Biochemist: This site on the DUF1330 domain-containing protein from Alteromonadales mixes greasy leucines with acids, lysines and threonines, spread over helix, strand and loop. How does an 89-residue minibinder cover the nonpolar parts while accommodating the polar groups beside them?

The target: MKCYVITNYSVDQNKLDEYLEYTKKATEITTKFGGRLLVASQENQVVEGHPENIIAVIEFDSKEQAQMWYTSEEYTAIKDLRTKVTIAGWLIFSDEFKL

The starting binder: SAERERRLKRMLTLTKEMKASAQKQKKTATPEEKAQYDELIRNYDEAYADIQSILAAGSDGPLQLTPKPYNIGPHPHLGFRLRMLPRPQ

Structural biologist: It begins with its first helix lying along the target's Leu16, Asp17, Leu20 and Glu21, while two strands reach toward Thr31, Leu37 and Ala40. Every structure here is predicted, and every verdict on binding is computed from those structures rather than measured.

Biochemist: The first step is Pro69→Glu, in the binder's first strand. What happens?

Structural biologist: It comes out behind in the prediction. Proline rests against the target's Leu37 and Ala40, whereas glutamate only grazes Leu37. A carboxylate probably suits that nonpolar patch poorly, and the starting design remains the parent sequence.

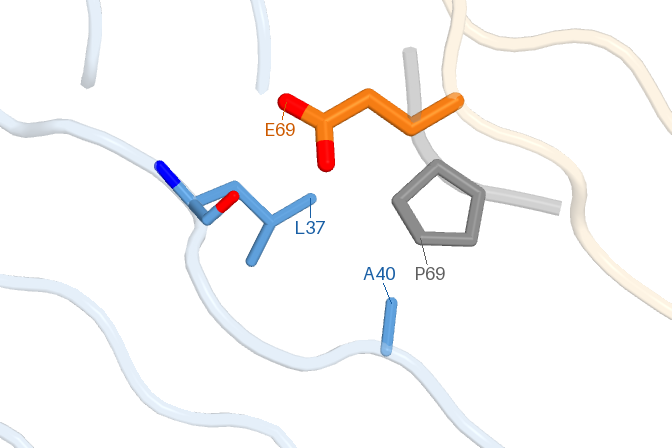
Pro69→Glu near target Leu37 and Ala40, with the old side chain gray, the new one orange and target residues blue. These views use one predicted model apiece and draw its polar contacts as dashes; the text follows the consensus of the predictions, so the two can differ.

Biochemist: What about His75→Arg/His77→Tyr, in the second strand?

Structural biologist: The modelled interaction gets stronger, and this becomes the parent sequence. Arginine leans on the target's Thr31 as histidine did, and tyrosine brushes Leu37 where there was no lasting contact. Such small differences don't explain the gain or assign it to either swap.

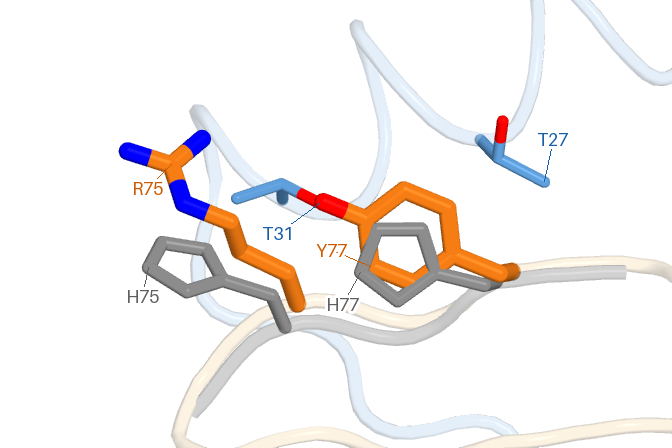
His75→Arg/His77→Tyr beside target Thr27 and Thr31.

Biochemist: And Lys16→Ala/Pro67→Gln, in the first helix and first strand?

Structural biologist: That pair is expected to help, so both are carried forward. Binder position 16 makes no sustained contact either way. Pro67 lay against the target's Ala40 and Ser41; glutamine instead nestles against Tyr19 and Gln42, hydrogen-bonding to both, with a backbone bond to Gln42 too. Binder Leu78 also gains target Thr27 and Leu37. An amide suits those polar partners, though neither swap is tested alone.

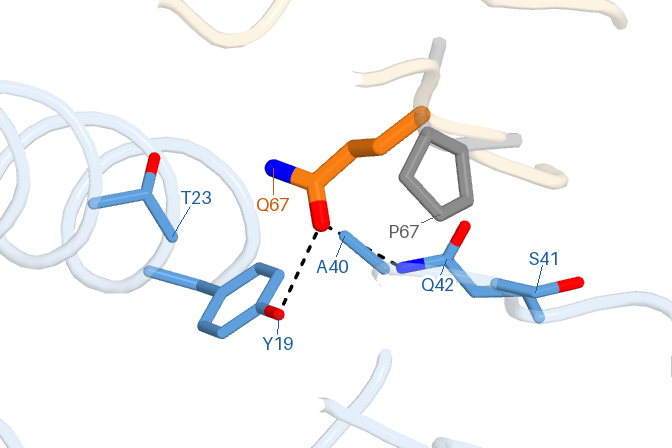
Pro67→Gln among target Tyr19, Ala40, Ser41 and Gln42.

Biochemist: How does Arg10→Lys/Leu14→Glu fare in the first helix?

Structural biologist: The modelled interaction weakens, so the parent sequence stays. Arg10 forms salt bridges with the target's Asp17 and Glu21, but lysine finds no stable partner despite the same charge. Glu14 gives up leucine's contact with target Leu20 and Glu21 and meets Lys24 instead. Either loss could matter.

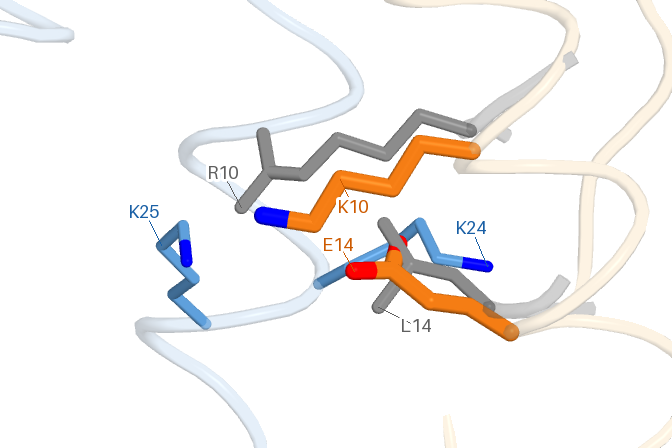
Arg10→Lys/Leu14→Glu near target Lys24 and Lys25, with the old binder laid onto the new pose.

Biochemist: Suppose those positions turn aromatic, with Arg10→Tyr/Leu14→Phe?

Structural biologist: This falls behind the parent sequence in the prediction. Tyrosine hydrogen-bonds to the target's Glu21, but the salt bridges are gone. Phenylalanine keeps leucine's partners and adds target Lys24, while binder Met18 loses Leu20. The added bulk apparently can't make up for what is lost.

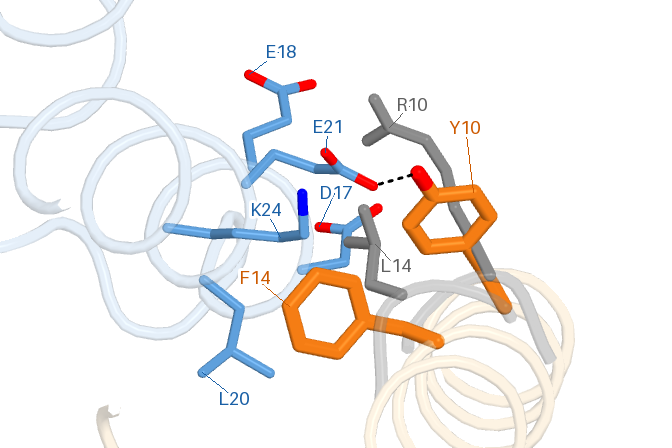
Arg10→Tyr/Leu14→Phe facing target Asp17, Leu20, Glu21 and Lys24.

Biochemist: What does Leu78→Ser do in the second strand?

Structural biologist: It is expected to hurt, and leucine stays. Leucine spans the target's Thr23, Thr27 and Leu37, whereas serine hardly reaches the threonines. Threonine has a methyl group as well as a hydroxyl, so this patch probably rewards a substantial nonpolar surface.

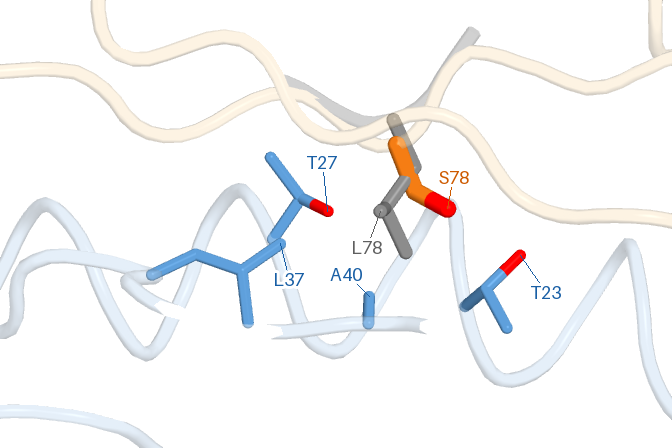
Leu78→Ser near target Thr23, Thr27 and Leu37.

Biochemist: And Arg7→Tyr, early in the first helix?

Structural biologist: The prediction puts it behind, so it is dropped. Arginine pairs with the target's Asp17 and Glu18 and hydrogen-bonds to the Asn14 backbone. Tyrosine bonds to the Gln13 backbone and still touches Asp17, but has no positive charge, which likely accounts for the setback.

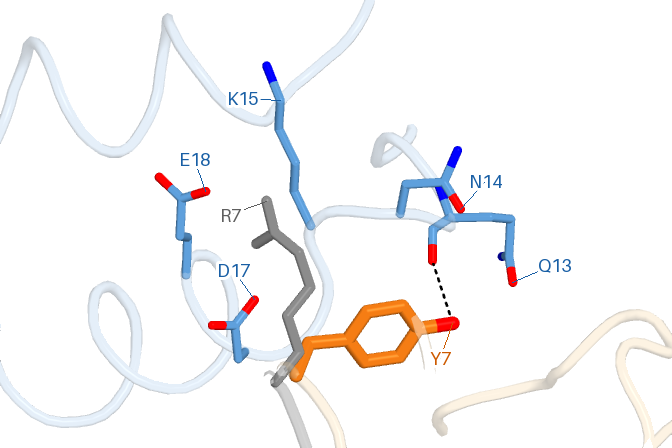
Arg7→Tyr beside target Gln13, Asn14, Asp17 and Glu18.

Biochemist: Take Met11→Leu/Pro69→Lys, in the first helix and first strand.

Structural biologist: Modelled binding is weaker than for the parent sequence. Leucine keeps methionine's partners, target Leu16, Asp17 and Leu20, yet neighbouring binder Leu14 loses Leu20 and Glu21. Lys69 trades proline's nonpolar contact with target Leu37 for a hydrogen bond to its backbone. The cost could come from either swap.

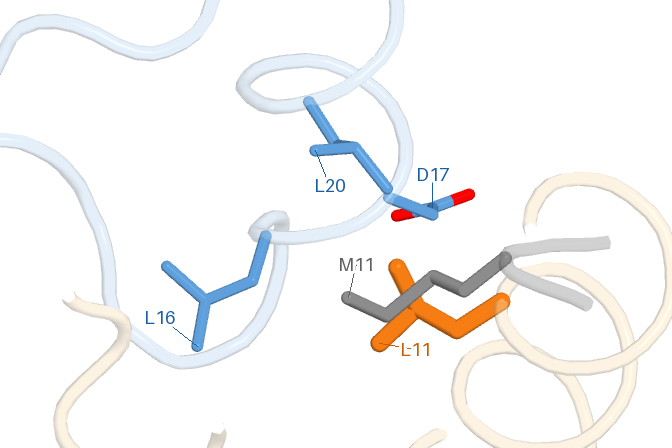
Met11→Leu against target Leu16, Asp17 and Leu20.

Biochemist: What of Leu65→Asn/Leu78→Gln, one in each strand?

Structural biologist: It comes out far behind in the prediction and is discarded. In the parent sequence, Leu65 covers the target's Leu16, and Leu78 covers Thr23, Thr27 and Leu37. With amides at both, the binder can't be placed reliably, so there are no new contacts to read. Losing both nonpolar anchors is a plausible cause.

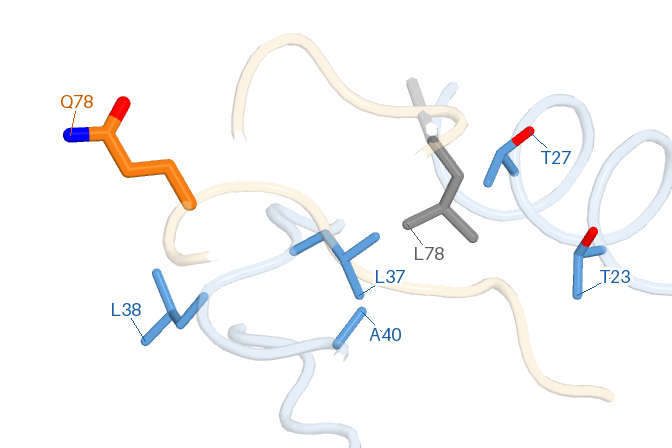
Leu78→Gln near target Thr23, Thr27 and Leu37, with the variant laid onto the earlier design's pose.

Biochemist: And Gln64→Tyr/Leu78→Tyr, again across both strands?

Structural biologist: The prediction is about level, and the parent sequence is retained. Position 64 stays peripheral, skimming target Gln42 instead of Glu43. Tyr78 holds on to target Thr23 and Leu37 and exchanges Thr27 for Ala40. A ring seems able to stand in for leucine, at least in this pairing.

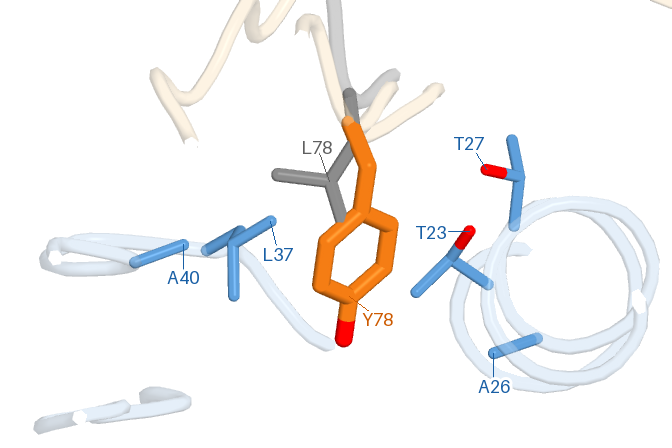
Gln64→Tyr/Leu78→Tyr, showing only Tyr78's site among target Thr23, Thr27, Leu37 and Ala40.

Biochemist: How about Asn71→Val/Leu78→Thr, in the same strands?

Structural biologist: The modelled interaction gets much weaker, and neither swap is kept. Valine can't make asparagine's hydrogen bond to the target's Leu37 backbone. Thr78 bonds to target Thr27 and the Thr23 backbone, but leucine's nonpolar coverage disappears. Those new bonds seem poor compensation for the combined losses.

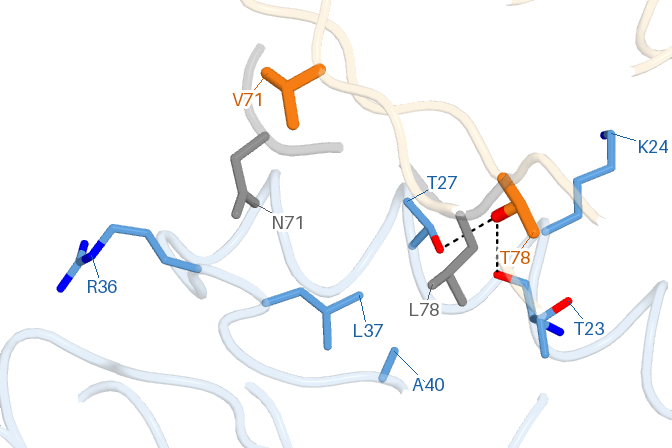
Asn71→Val/Leu78→Thr near target Thr23, Thr27 and Leu37.

Biochemist: What follows from Arg7→Asp/Leu65→Met, in the first helix and first strand?

Structural biologist: They are expected to hurt, so the parent sequence stands. Asp7 loses arginine's salt bridges and puts a negative charge close to the target's Asp17. Met65 keeps target Leu16 and adds Tyr19. Repulsion is the obvious suspect, although methionine may contribute.

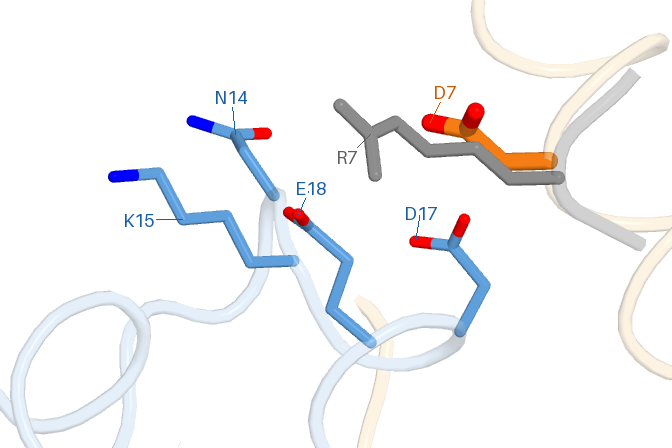
Arg7→Asp near target Asn14, Asp17 and Glu18.

Biochemist: And Leu65→Phe alone?

Structural biologist: Behind in the prediction, so leucine remains. The ring extends from target Leu16 to Tyr19 and Leu20, and a backbone hydrogen bond to Gln42 appears. Meanwhile binder Leu78 loses target Thr27 and Leu37. Perhaps extra bulk on one strand unseats the other.

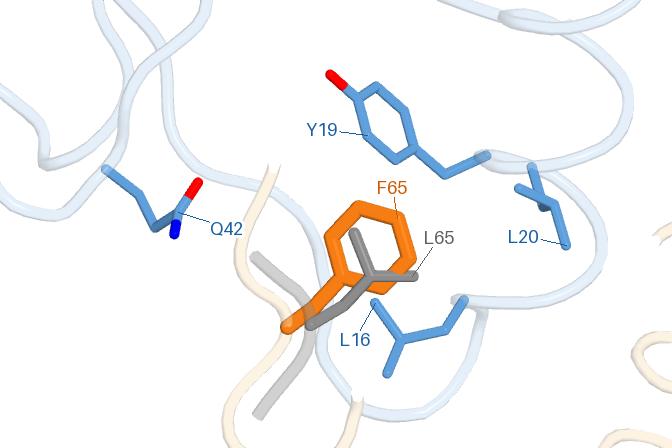
Leu65→Phe among target Leu16, Tyr19, Leu20 and Gln42.

Biochemist: What about Met18→Gly/Arg75→Ala, in the first helix and second strand?

Structural biologist: Predicted binding weakens sharply, and the pair is set aside. Met18 had covered the target's Leu20 and Lys24, and Arg75 rested on Thr31; the variant has no trustworthy docked arrangement. Both side chains are stripped back, and glycine may also loosen the helix.

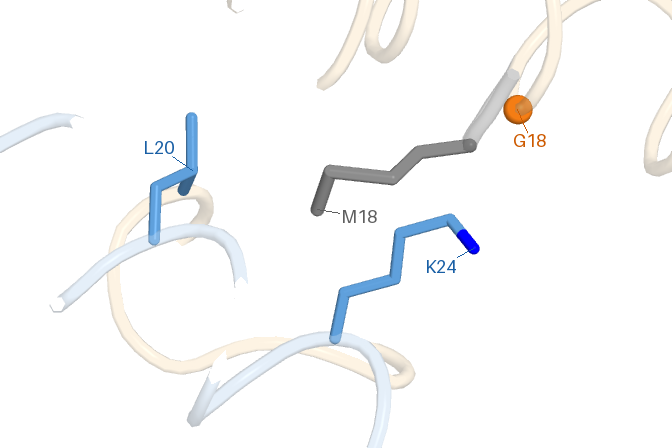
Met18→Gly near target Leu20 and Lys24, with the variant laid onto the earlier design's pose.

Biochemist: And Leu63→Ile/Leu65→Ala, both in the first strand?

Structural biologist: That lands far behind the parent sequence in the prediction. Both positions still touch the target's Leu16, and Ala65 adds a backbone hydrogen bond to Gln42, so the contacts don't explain the drop. Alanine may bury too little surface, or isoleucine's branching may fit badly.

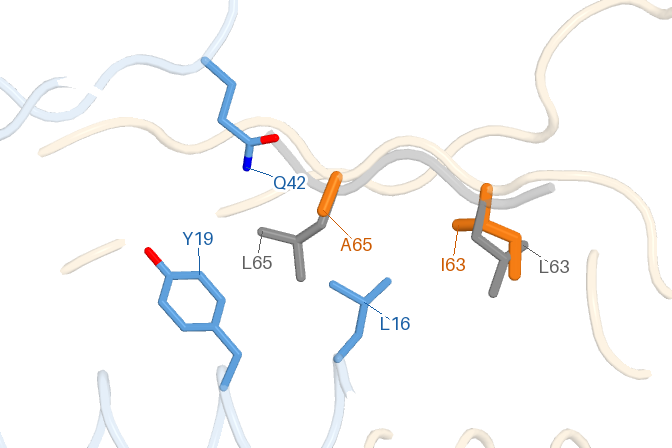
Leu63→Ile/Leu65→Ala beside target Leu16, Tyr19 and Gln42.

Biochemist: How does the first helix take Arg7→Phe/Glu17→Gln?

Structural biologist: The modelled interaction becomes weaker, leaving the parent sequence in place. Phenylalanine touches the target's Asp17 without arginine's salt bridges or hydrogen bond. Binder Glu17 had paired with target Lys24, which glutamine scarcely meets. Both swaps remove charge pairing, the likely cost.

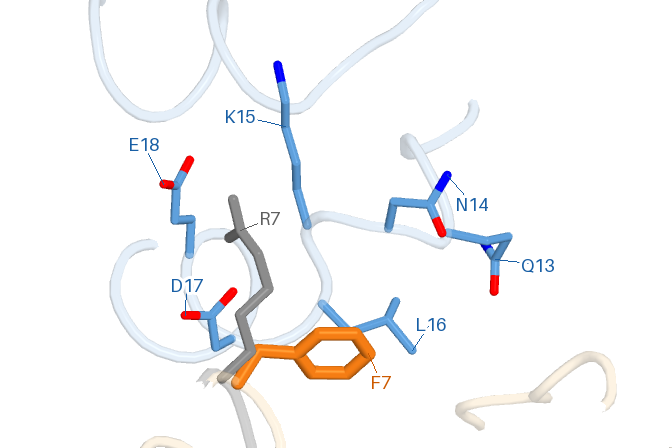
Arg7→Phe near target Asn14, Asp17 and Glu18.

Biochemist: And Arg75→Leu/Tyr77→Met, in the second strand?

Structural biologist: This is expected to hurt and isn't adopted. Leucine makes only glancing contact with the target's Thr31, and position 77 shifts its faint touch from Leu37 to Thr27. Binder Gln67 also loses target Tyr19, so the effect may spread beyond this strand.

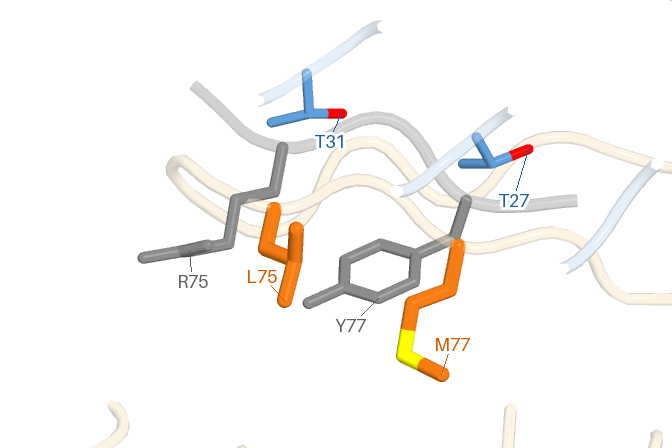
Arg75→Leu/Tyr77→Met beside target Thr27 and Thr31.

Biochemist: What happens with Pro76→Ala, between those positions?

Structural biologist: It comes out ahead in the prediction and is kept. Proline sat against the target's Thr30 and Thr31. Alanine makes a backbone hydrogen bond to Thr31 and touches Leu37, which binder Asn71 now lies against too. Removing the ring frees a backbone NH and relaxes the geometry, which may let the strand settle.

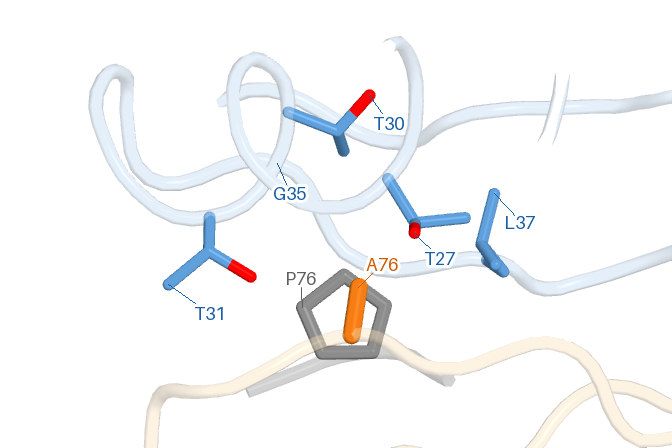
Pro76→Ala near target Thr30, Thr31 and Leu37.

Biochemist: Which design is best overall?

Structural biologist: That one, carrying Lys16→Ala/Pro67→Gln/His75→Arg/Pro76→Ala/His77→Tyr. It is far ahead of the start in the prediction, with a confidently modelled interface.

Its sequence: SAERERRLKRMLTLTAEMKASAQKQKKTATPEEKAQYDELIRNYDEAYADIQSILAAGSDGPLQLTQKPYNIGPRAYLGFRLRMLPRPQ

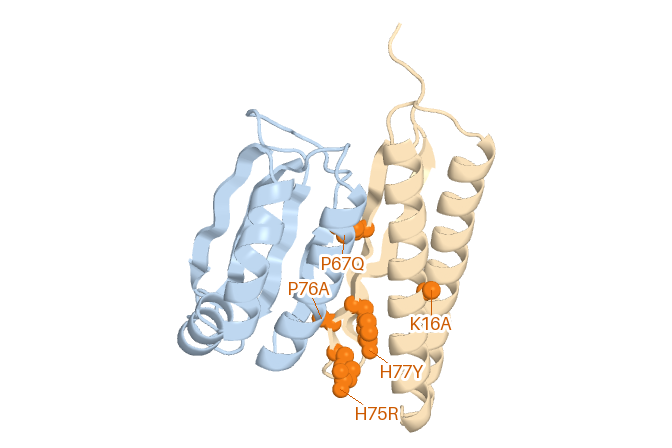
The final complex, with the target pale blue, the binder pale orange and side chains that differ from the start as orange spheres.

Biochemist: So what does this target want from a binder?

Structural biologist: The predictions favor a nonpolar centre edged with matched charges. Binder Met11, Leu14, Met18, Leu63, Leu65 and Phe80 cover the target's Leu16 and Leu20. Position 78 prefers leucine, or possibly tyrosine, over target Thr23 and Leu37, with Pro69 also against Leu37. Arginines at 7 and 10 meet the target's Asp17, Glu18 and Glu21, while binder Glu17 pairs with Lys24.

Along the strands, the favored design hydrogen-bonds through Gln67 to target Tyr19 and Gln42, through Asn71 to the Leu37 backbone, and through Ala76's backbone to Thr31, where Arg75 also rests. Several of these preferences come from paired swaps and are tentative. The predictions argue against losing those charges, placing an acid near target Asp17, charging position 69, making 65 or 78 small or strongly polar, and enlarging 65 to phenylalanine just to touch more of the target.